# Minibinder design against a Halomonas HTH domain protein

The target is a helix-turn-helix (HTH) domain protein from Halomonas; the sequence used here may be just one domain of it.

Target sequence: MSTASHTCDTDPSDPPPRRCPDLDVRDLEQRTRLMRIITRLIAISDLGSRDIARRAGLPMQKISDLLAGRLEQLTLDELRTLRRTIDPEFTAS

The site is a helical surface bordered by loops. The target's helices supply the nonpolar L34, I37, L41 and I44, the polar S45 and the basic R36, R40 and R83. Its loops add the acidic D46, D87 and E89, along with P88 and A92. All structures and binding effects described here are computed predictions, and none has been measured.

The binder is an 89-residue helical miniprotein that faces the site mainly with helices 2 and 4. Each round makes one or more replacements in the best design so far and is compared with it.

Starting binder sequence: SEERERILKEIYEYGLKLRNAKSKKERKKAFRAVYSKLKKLRRLIEKELGGAGGEKEWEKYESQILSFLKENKVEDADFFMEAVAFAFQ

Folding the sequences together gives this model.
């Protein structure tokens, strides 16, 4: 992580930073971790991608982007919605 | 409390079932059980203690459970703790 050139100041692999007022590096780390969690929860769920998209209120393209690891295509709010949508306790109650 | 210890015992039992699972179906079932029981335990602690007291008490259980899972070679131990942390944010 903080080893490489993945800072938001001069790294050309990131878009020019929209400087989050909070914590740019920690926000990126949280989004990456959350994406990994969601992907794993989808894999252990009984929900198909179409069902997930419908319940989350998101286009199928967003599910495809998630599964492909295209972090830049999903906002943090979309990721939070997806996590809640696929959480077994949420879907069970 | 007795309820906390009961749930903790279930977490350990399902963790071992996850390690020993022979099929994809068994693995998914045990995985979901560990995750669900972890969230149940944290909710119980936070209901009983609330606020900062509940967070500190949860951290104690979290460390204990993580140690057990790692010592018993349950490969998803770190994932569970991270997933629970996000669920309670």
């Amino acid at each position: 992580m903080s080893t490489a050139s993945h800072t938001c100041d001069t790294d050309p692999s990131d878009p020019p930073p929209r400087r989050c007022p909070d914590l740019d590096v920690r926000d990126l780390e949280q989004r990456t971790r959350l994406m990994r969690i969601i992907t794993r929860l989808i894999a252990i769920s009984d929900l198909g991608s179409r069902d997930i998209a419908r319940r989350a209120g998101l286009p199928m393209q967003k599910i495809s982007d998630l599964l492909a690891g295209r972090l830049e295509q999903l906002t943090l709010d979309e990721l939070r919605t997806l996590r809640r949508t696929i959480d077994p306790e949420f879907t069970a109650s | 409390s007795e309820e906390r210890e009961r749930i903790l015992k279930e977490i350990y039992e399902y963790g071992l079932k996850l390690r020993n699972a022979k099929s994809k179906k068994e693995r998914k079932k045990a995985f979901r059980a560990v995750y669900s029981k972890l969230k149940k335990l944290r909710r119980l602690i936070e209901k009983e203690l609330g606020g900062a007291g509940g967070e500190k008490e949860w951290e104690k259980y979290e460390s204990q459970i993580l140690s057990f899972l790692k010592e018993n070679k349950v490969e998803d131990a770190d994932f569970f703790m991270e997933a629970v942390a996000f669920a309670f944010q």

Round 1. The replacements are K28→R/F86→N. In helix 2, the binder's K28 rests against target I44, hydrogen bonds to the backbone of S45 and forms a salt bridge with D46. In helix 4, its F86 lies across target Q30, R33, L34 and I37. The pair is expected to help, and both replacements are carried forward. R28 keeps the I44 contact and the salt bridge, though not the hydrogen bond. N86 covers less surface, touching I37, but it hydrogen bonds to target R83, as does the backbone of binder A83. Engaging that arginine may outweigh the lost aromatic packing, although this round cannot separate the two replacements.

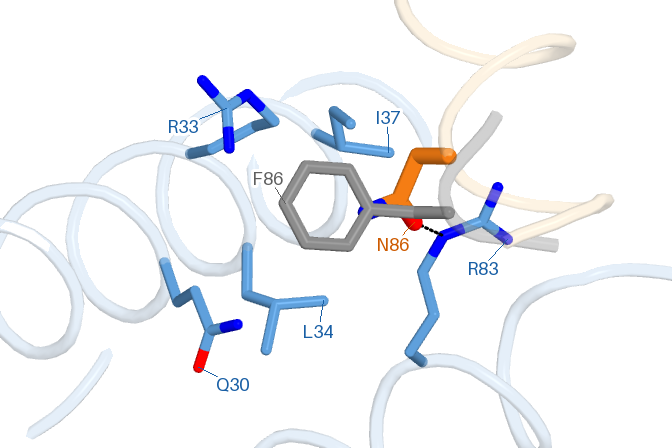
F86→N beside target Q30, R33, L34, I37 and R83, with the old side chain gray, the new one orange and the target's residues blue. Only one of the repeated predictions is pictured each time, with dashes for its possible hydrogen bonds; a bond that most other predictions lack is treated as absent in the text.

Round 2. Next comes R28→Y/F31→Y/R32→I/F88→W. Binder R28 and F31 both lean on target I44, R32 hydrogen bonds to its backbone, and both arginines pair with target D46. Binder F88 has no lasting contact. By the score, the variant is far inferior. The prediction finds no reliable placement for it, so there are no new contacts to read. Removing both positive partners of D46 is a plausible cause, but any of the four changes could contribute.

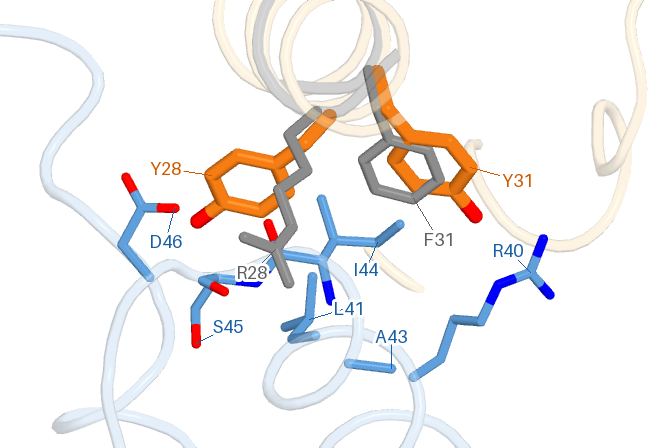
R28→Y/F31→Y overlaid on the earlier design's pose, near target R40, L41, I44 and D46.

Round 3. R32→S/A83→E changes one residue on each contacting helix. Binder R32 reaches target D46 and the backbone of I44, while the backbone of binder A83 hydrogen bonds to target R83. These replacements are expected to hurt badly, and the binder's position becomes uncertain. Serine is too short and uncharged to do the arginine's work. Glutamate might seem a good partner for target R83, but it also brings a charge close to the nonpolar I37, which may be costly.

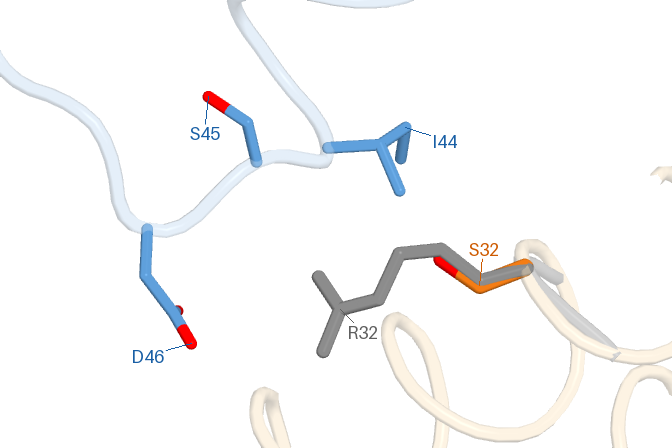
R32→S overlaid on the earlier design's pose, with target I44, S45 and D46.

Round 4. In Y35→M/A87→V, the binder's Y35 starts out lying against target D87 and hydrogen bonding to both D87 and R83. Binder A87 only grazes the same residues. The result is far inferior by the score. M35 touches target F90 instead, and V87 stays at the fringe of R83. New packing of binder F31 on target L41 and binder E82 on target R33 does not compensate. Methionine has no hydroxyl to link an acid and a base, so the lost tyrosine bonds are the likelier cause, though valine is not tested alone.

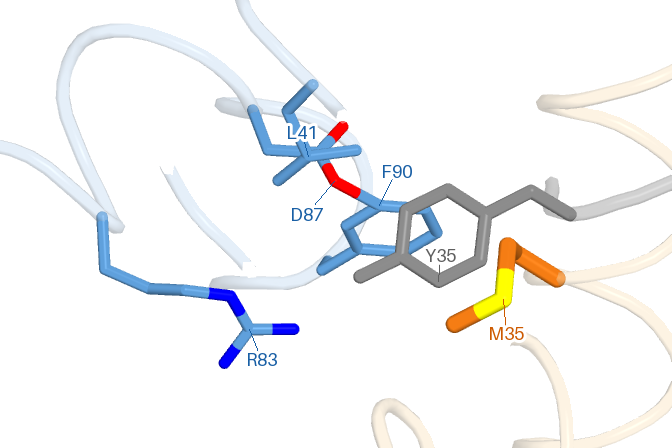
Y35→M among target L41, R83, D87 and F90.

Round 5. This round tries R32→L/D76→R/A87→D/F88→N. Binder R32 bonds to target D46 and the I44 backbone, and D76, in a binder loop, forms a salt bridge with target R40. Binder A87 lightly touches target R83 and D87, and F88 makes no steady contact. The set is expected to hurt greatly, and no dependable docking emerges. Charge offers an explanation: the D46 bridge from position 32 is removed, an arginine now faces target R40, and an aspartate is put near target D87. The share of each is unknown.

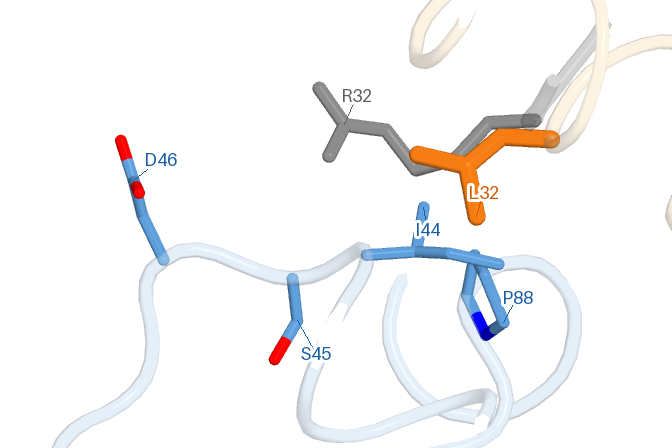
R32→L near target I44, S45, D46 and P88.

Round 6. N86→E is made on its own. The binder's asparagine touches target I37 and hydrogen bonds to R83. The score puts the glutamate variant below the best design so far. E86 actually makes more contacts, lying against target L34, I37 and R83 and forming a salt bridge with R83, so the contacts alone do not explain the result. One possibility is that shielding a carboxylate from water beside nonpolar residues costs more than the salt bridge returns.

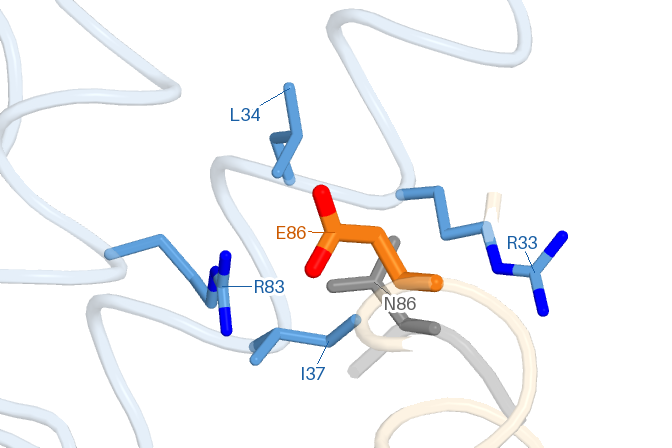
N86→E with target R33, L34, I37 and R83.

Round 7. The replacements are R43→Q/A83→D. Binder R43 just brushes target E89, and binder A83 meets target R83 through its backbone. A large loss in predicted binding follows, and the complex cannot be modelled with confidence. Since R43 makes so little contact, suspicion falls on the aspartate, the second acid tried at this position near target I37. Aspartate is also a much poorer helix former than alanine. Neither idea is tested separately.

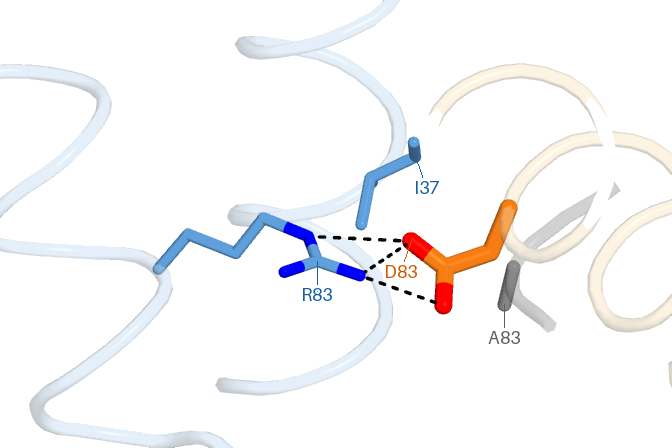
A83→D beside target I37 and R83.

Round 8. K39→S shortens a helix 2 lysine that forms a salt bridge with target D87. This single replacement is expected to hurt a great deal. S39 merely rests against target E89, and added packing of binder S36 on E89 and binder F31 on target R40 does not make up the difference. The target loop here is acidic, and it probably favors a long, positive side chain that can reach its carboxylates.

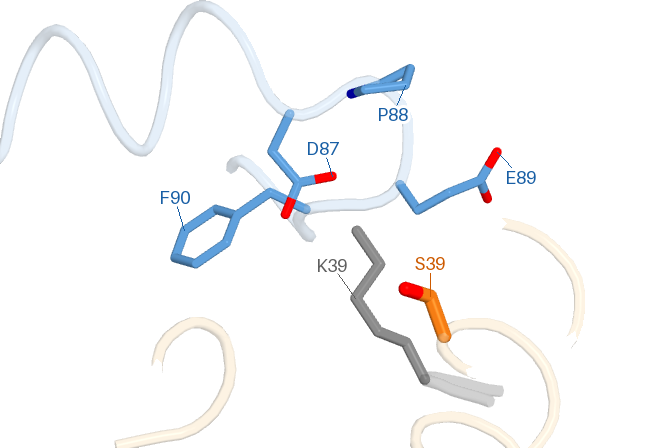
K39→S facing target D87, P88, E89 and F90.

Round 9. R32→S/R43→L/F79→L/A83→D alters both helices. Binder R32 bonds to target D46 and the I44 backbone, R43 skims target E89, F79 nestles among target I37, R40 and L41, and the A83 backbone bonds to target R83. The variant is much inferior by the score and has no trustworthy pose. It repeats S32 and D83 from earlier unfavorable combinations and also shrinks a central aromatic residue, so it says little about leucine at either position.

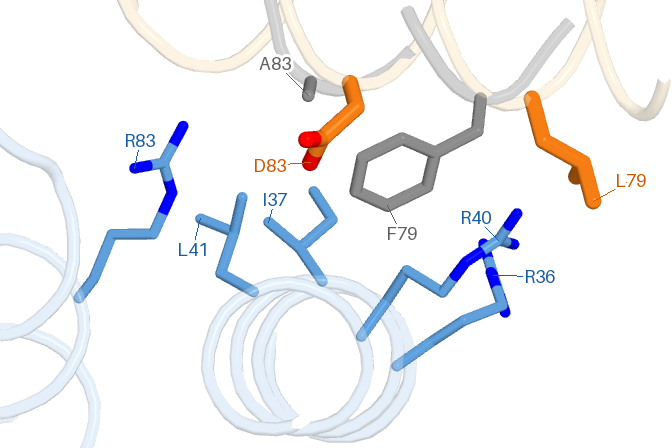
F79→L/A83→D overlaid on the earlier design's pose, with target R36, I37, R40, L41 and R83.

Round 10. Here the replacements are R28→Q/K39→S/R43→K/D76→E. Binder R28, K39 and D76 form salt bridges with target D46, D87 and R40 respectively. R28 also touches target I44, and R43 is in slight contact with target E89. Together, the changes are expected to hurt. Q28 keeps the I44 contact and bonds to its backbone, S39 lies against E89, and E76 hardly reaches R40, so the original bridges are gone. K43 forms a new one with E89. That may partly stand in for K39 and explain why the loss is milder than with K39→S alone.

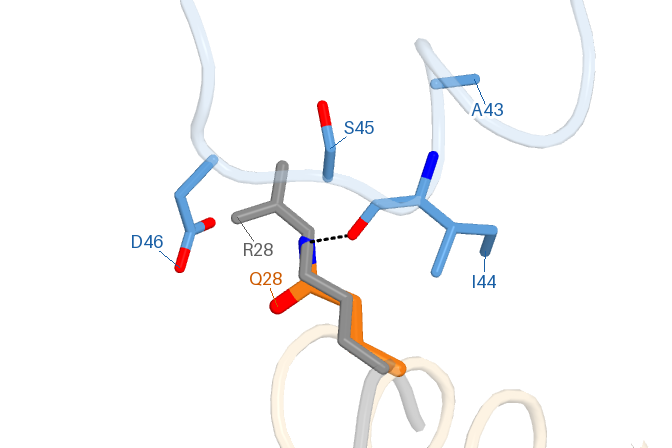
R28→Q near target A43, I44, S45 and D46.

Round 11. R28→K restores the starting residue in place of an arginine that touches target I44 and pairs with D46. The lysine version is superior by the score and becomes the best design so far. K28 keeps the I44 contact without the salt bridge, and binder Y35 gains a contact with target F90. These differences do not clearly account for the gain. The design now differs from the start only by F86→N, so the asparagine can be credited with a predicted benefit of its own.

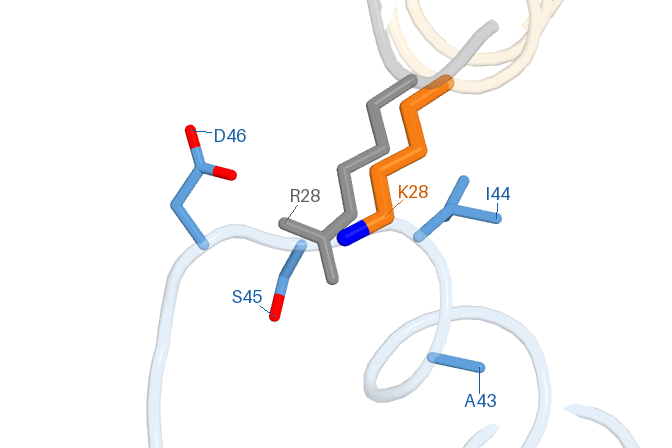
R28→K with target A43, I44, S45 and D46.

Round 12. S36→L/A87→R enlarges two small binder residues. S36 grazes target F90 and T91, and A87 grazes target R83 and D87. The score rates this design inferior. L36 settles against target P88 and E89, while binder R87 finds no stable partner. Elsewhere in the binder, Y35 moves from target F90 to P88, K39 pairs with target E89, and A83 meets target I37, but E82 and N86 both lose touch with I37. The added bulk may shift the binder enough to loosen that end of helix 4.

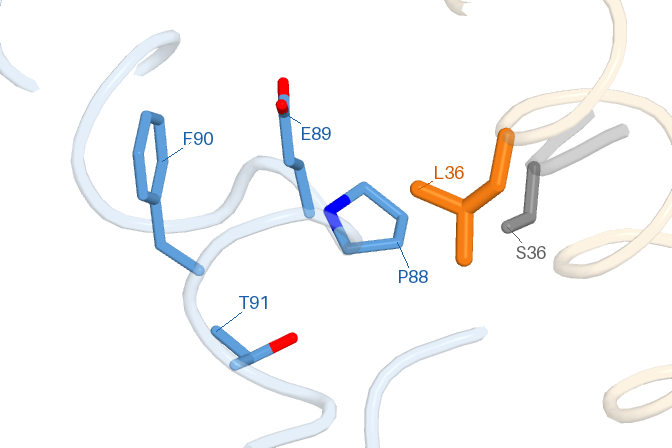
S36→L beside target P88, E89, F90 and T91.

Round 13. The replacements are R19→K/K28→R/G54→A/A83→I. Binder R19 in helix 1 and G54 in helix 3 have no steady contact with the target. K28 touches target I44, and the A83 backbone bonds to target R83. This combination is expected to help, and all four replacements are kept. The binder shifts on the target. I83 retains the backbone bond and adds nonpolar contact with target I37, while R28 lies along target S45 and D46 and pairs with D46. Binder R32 gives up D46 and the I44 backbone for target A92, Y35 trades target L41 for P88, and K39 pairs with target E89.

Isoleucine against I37 is an appealing explanation, and it fits the poor results with acids at this position. However, A54 could also stabilize its helix, although it stays clear of the target, as does K19. Arginine at 28 was inferior to lysine in round 11, so its value may depend on the pose. No single replacement can take the credit.

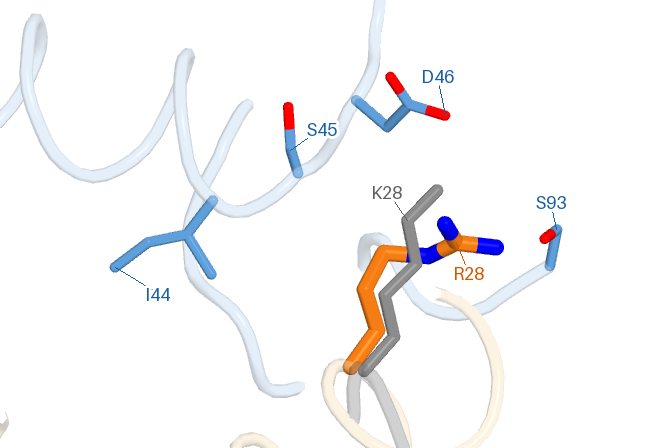
K28→R with the old binder overlaid on the new pose, near target I44, S45, D46 and S93.

Round 14. N86→T revisits the binder asparagine that touches target I37 and hydrogen bonds to R83. By the score, threonine is inferior. It keeps the hydrogen bond but loses the I37 contact. Taken with phenylalanine and glutamate, this suggests that the position suits a neutral polar side chain that can reach both target residues.

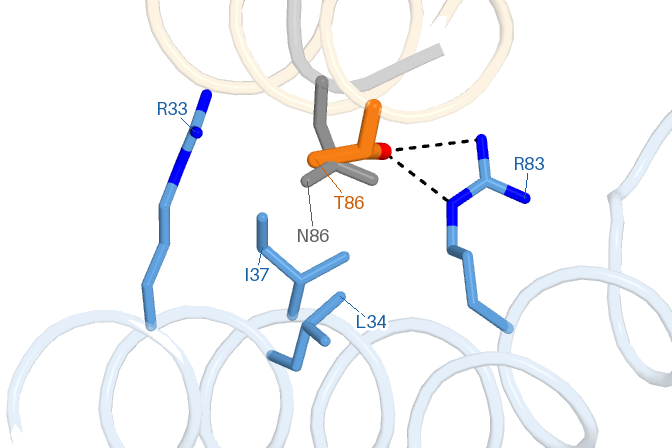
N86→T with target R33, L34, I37 and R83.

Round 15. R28→Y/F79→W introduces two large aromatic residues. Binder R28 lies along target S45 and D46 and pairs with D46, while F79 contacts target I37, R40, L41 and I44. The change is expected to hurt severely. Y28 touches target I44 and S45 and hydrogen bonds to T91, but the salt bridge is gone. W79 keeps R40 and I44 and loses I37 and L41, perhaps because it is too bulky to sit as phenylalanine does. New contacts from binder K24 to target A43 and I44, and from binder R32 to the target P88 backbone, do not offset these losses.

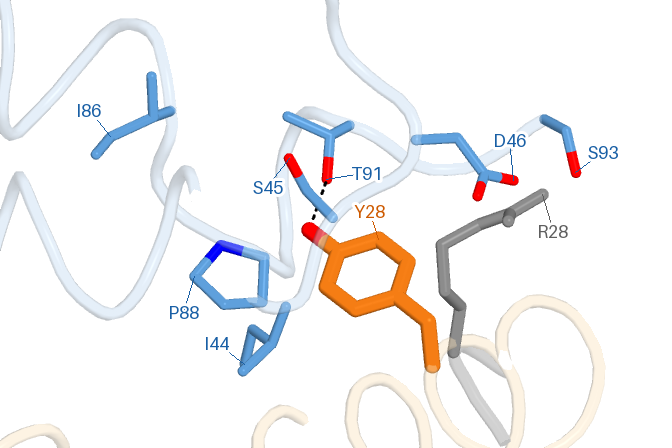
R28→Y among target I44, S45, D46, P88 and T91.

Round 16. K39→A removes the binder lysine that now forms a salt bridge with target E89. The variant is inferior by the score. A39 still touches E89, and binder Y35 gains contact with it too, but neither can balance its charge. As with serine in round 8, the likely cost is the lost pairing with the acidic loop.

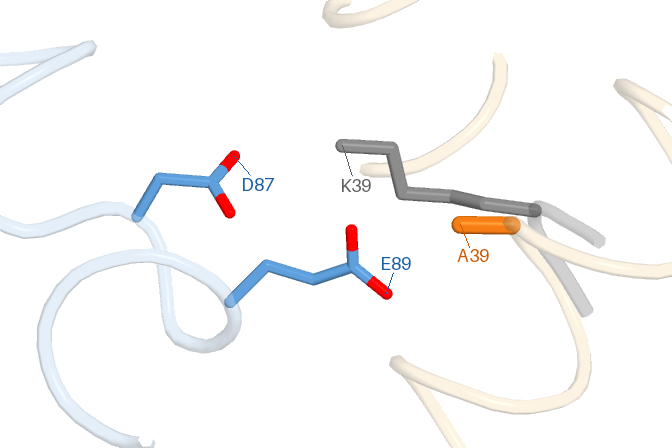
K39→A facing target D87 and E89.

Round 17. This round makes R43→K/E75→S/F79→H/E82→L. Binder R43 only skims target E89, and E75 has no regular partner. F79 covers target I37, R40, L41 and I44, and E82 touches target I37 and forms a salt bridge with R36. The replacements are expected to hurt heavily, and the binder has no well-defined placement. Histidine puts a polar ring on the nonpolar patch and leucine cannot pair with R36, so either or both may be responsible.

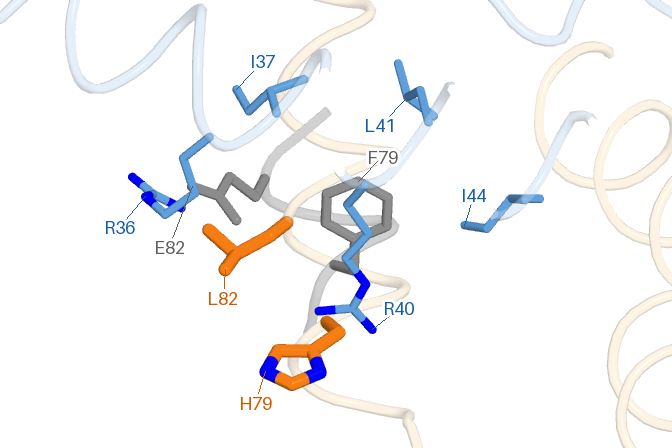
F79→H/E82→L overlaid on the earlier design's pose, with target R36, I37, R40, L41 and I44.

Round 18. K39→P/E82→D changes two charged binder residues. K39 pairs with target E89, while E82 pairs with target R36 and touches I37. The score shows this variant to be far inferior, and its docking is unresolved. Proline removes the positive charge and probably distorts helix 2. Aspartate keeps the negative charge but may be too short for the same contacts; its own effect is unknown.

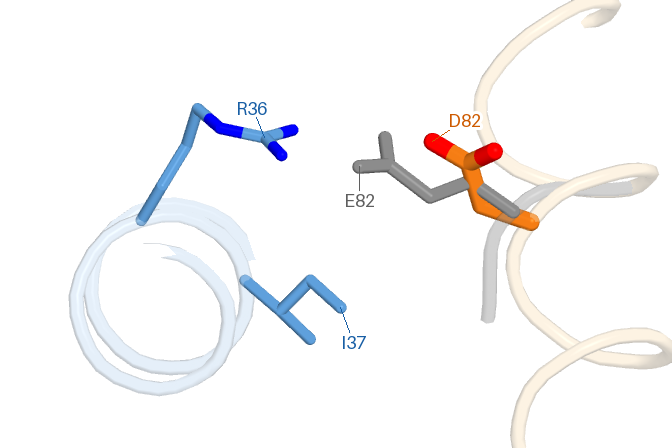
E82→D overlaid on the earlier design's pose, beside target R36 and I37.

The best design overall comes from round 13 and differs from the start by R19→K/K28→R/G54→A/A83→I/F86→N. It is far superior to the starting binder by the score, and its interface is predicted with confidence.

Final binder sequence: SEERERILKEIYEYGLKLKNAKSKKERRKAFRAVYSKLKKLRRLIEKELGGAGAEKEWEKYESQILSFLKENKVEDADFFMEIVANAFQ

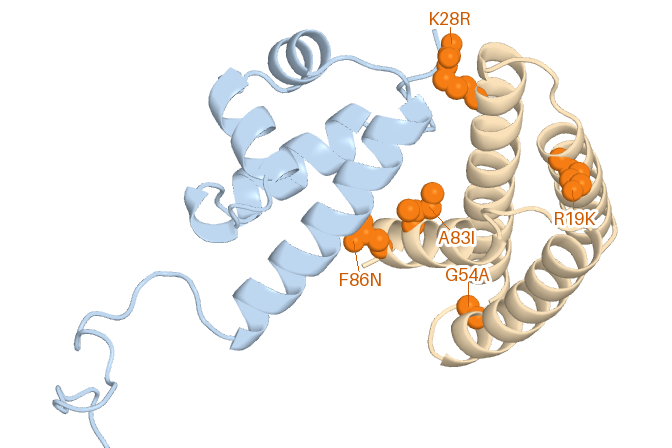
The whole final complex, with the target pale blue, the binder pale orange and the side chains that differ from the start as orange spheres.

The predictions favor a nonpolar center surrounded by matched polar groups. In the center, binder F31, F79 and I83 together cover target I37, L41 and I44. Target R83 is met by binder N86, the backbone at 83 and the hydroxyl of Y35, which also bonds to target D87. Around the edge, the favored pattern is lysine at binder 39 for target D87 or E89, lysine or arginine at 28 near target D46, and the acids D76 and E82 for target R40 and R36. Single replacements support N86 and K39 most directly, while most other preferences are inferred from contacts and combined changes.

The predictions disfavor short, uncharged residues at binder 39 and glutamate, threonine or phenylalanine at 86. Combined changes also argue against acids at 83, like charges facing each other, and replacing R32, Y35 or F79. Extra contacts alone do not reliably improve predicted binding, especially when they come at the expense of the packing on target I37 or the pairing with the acidic loop.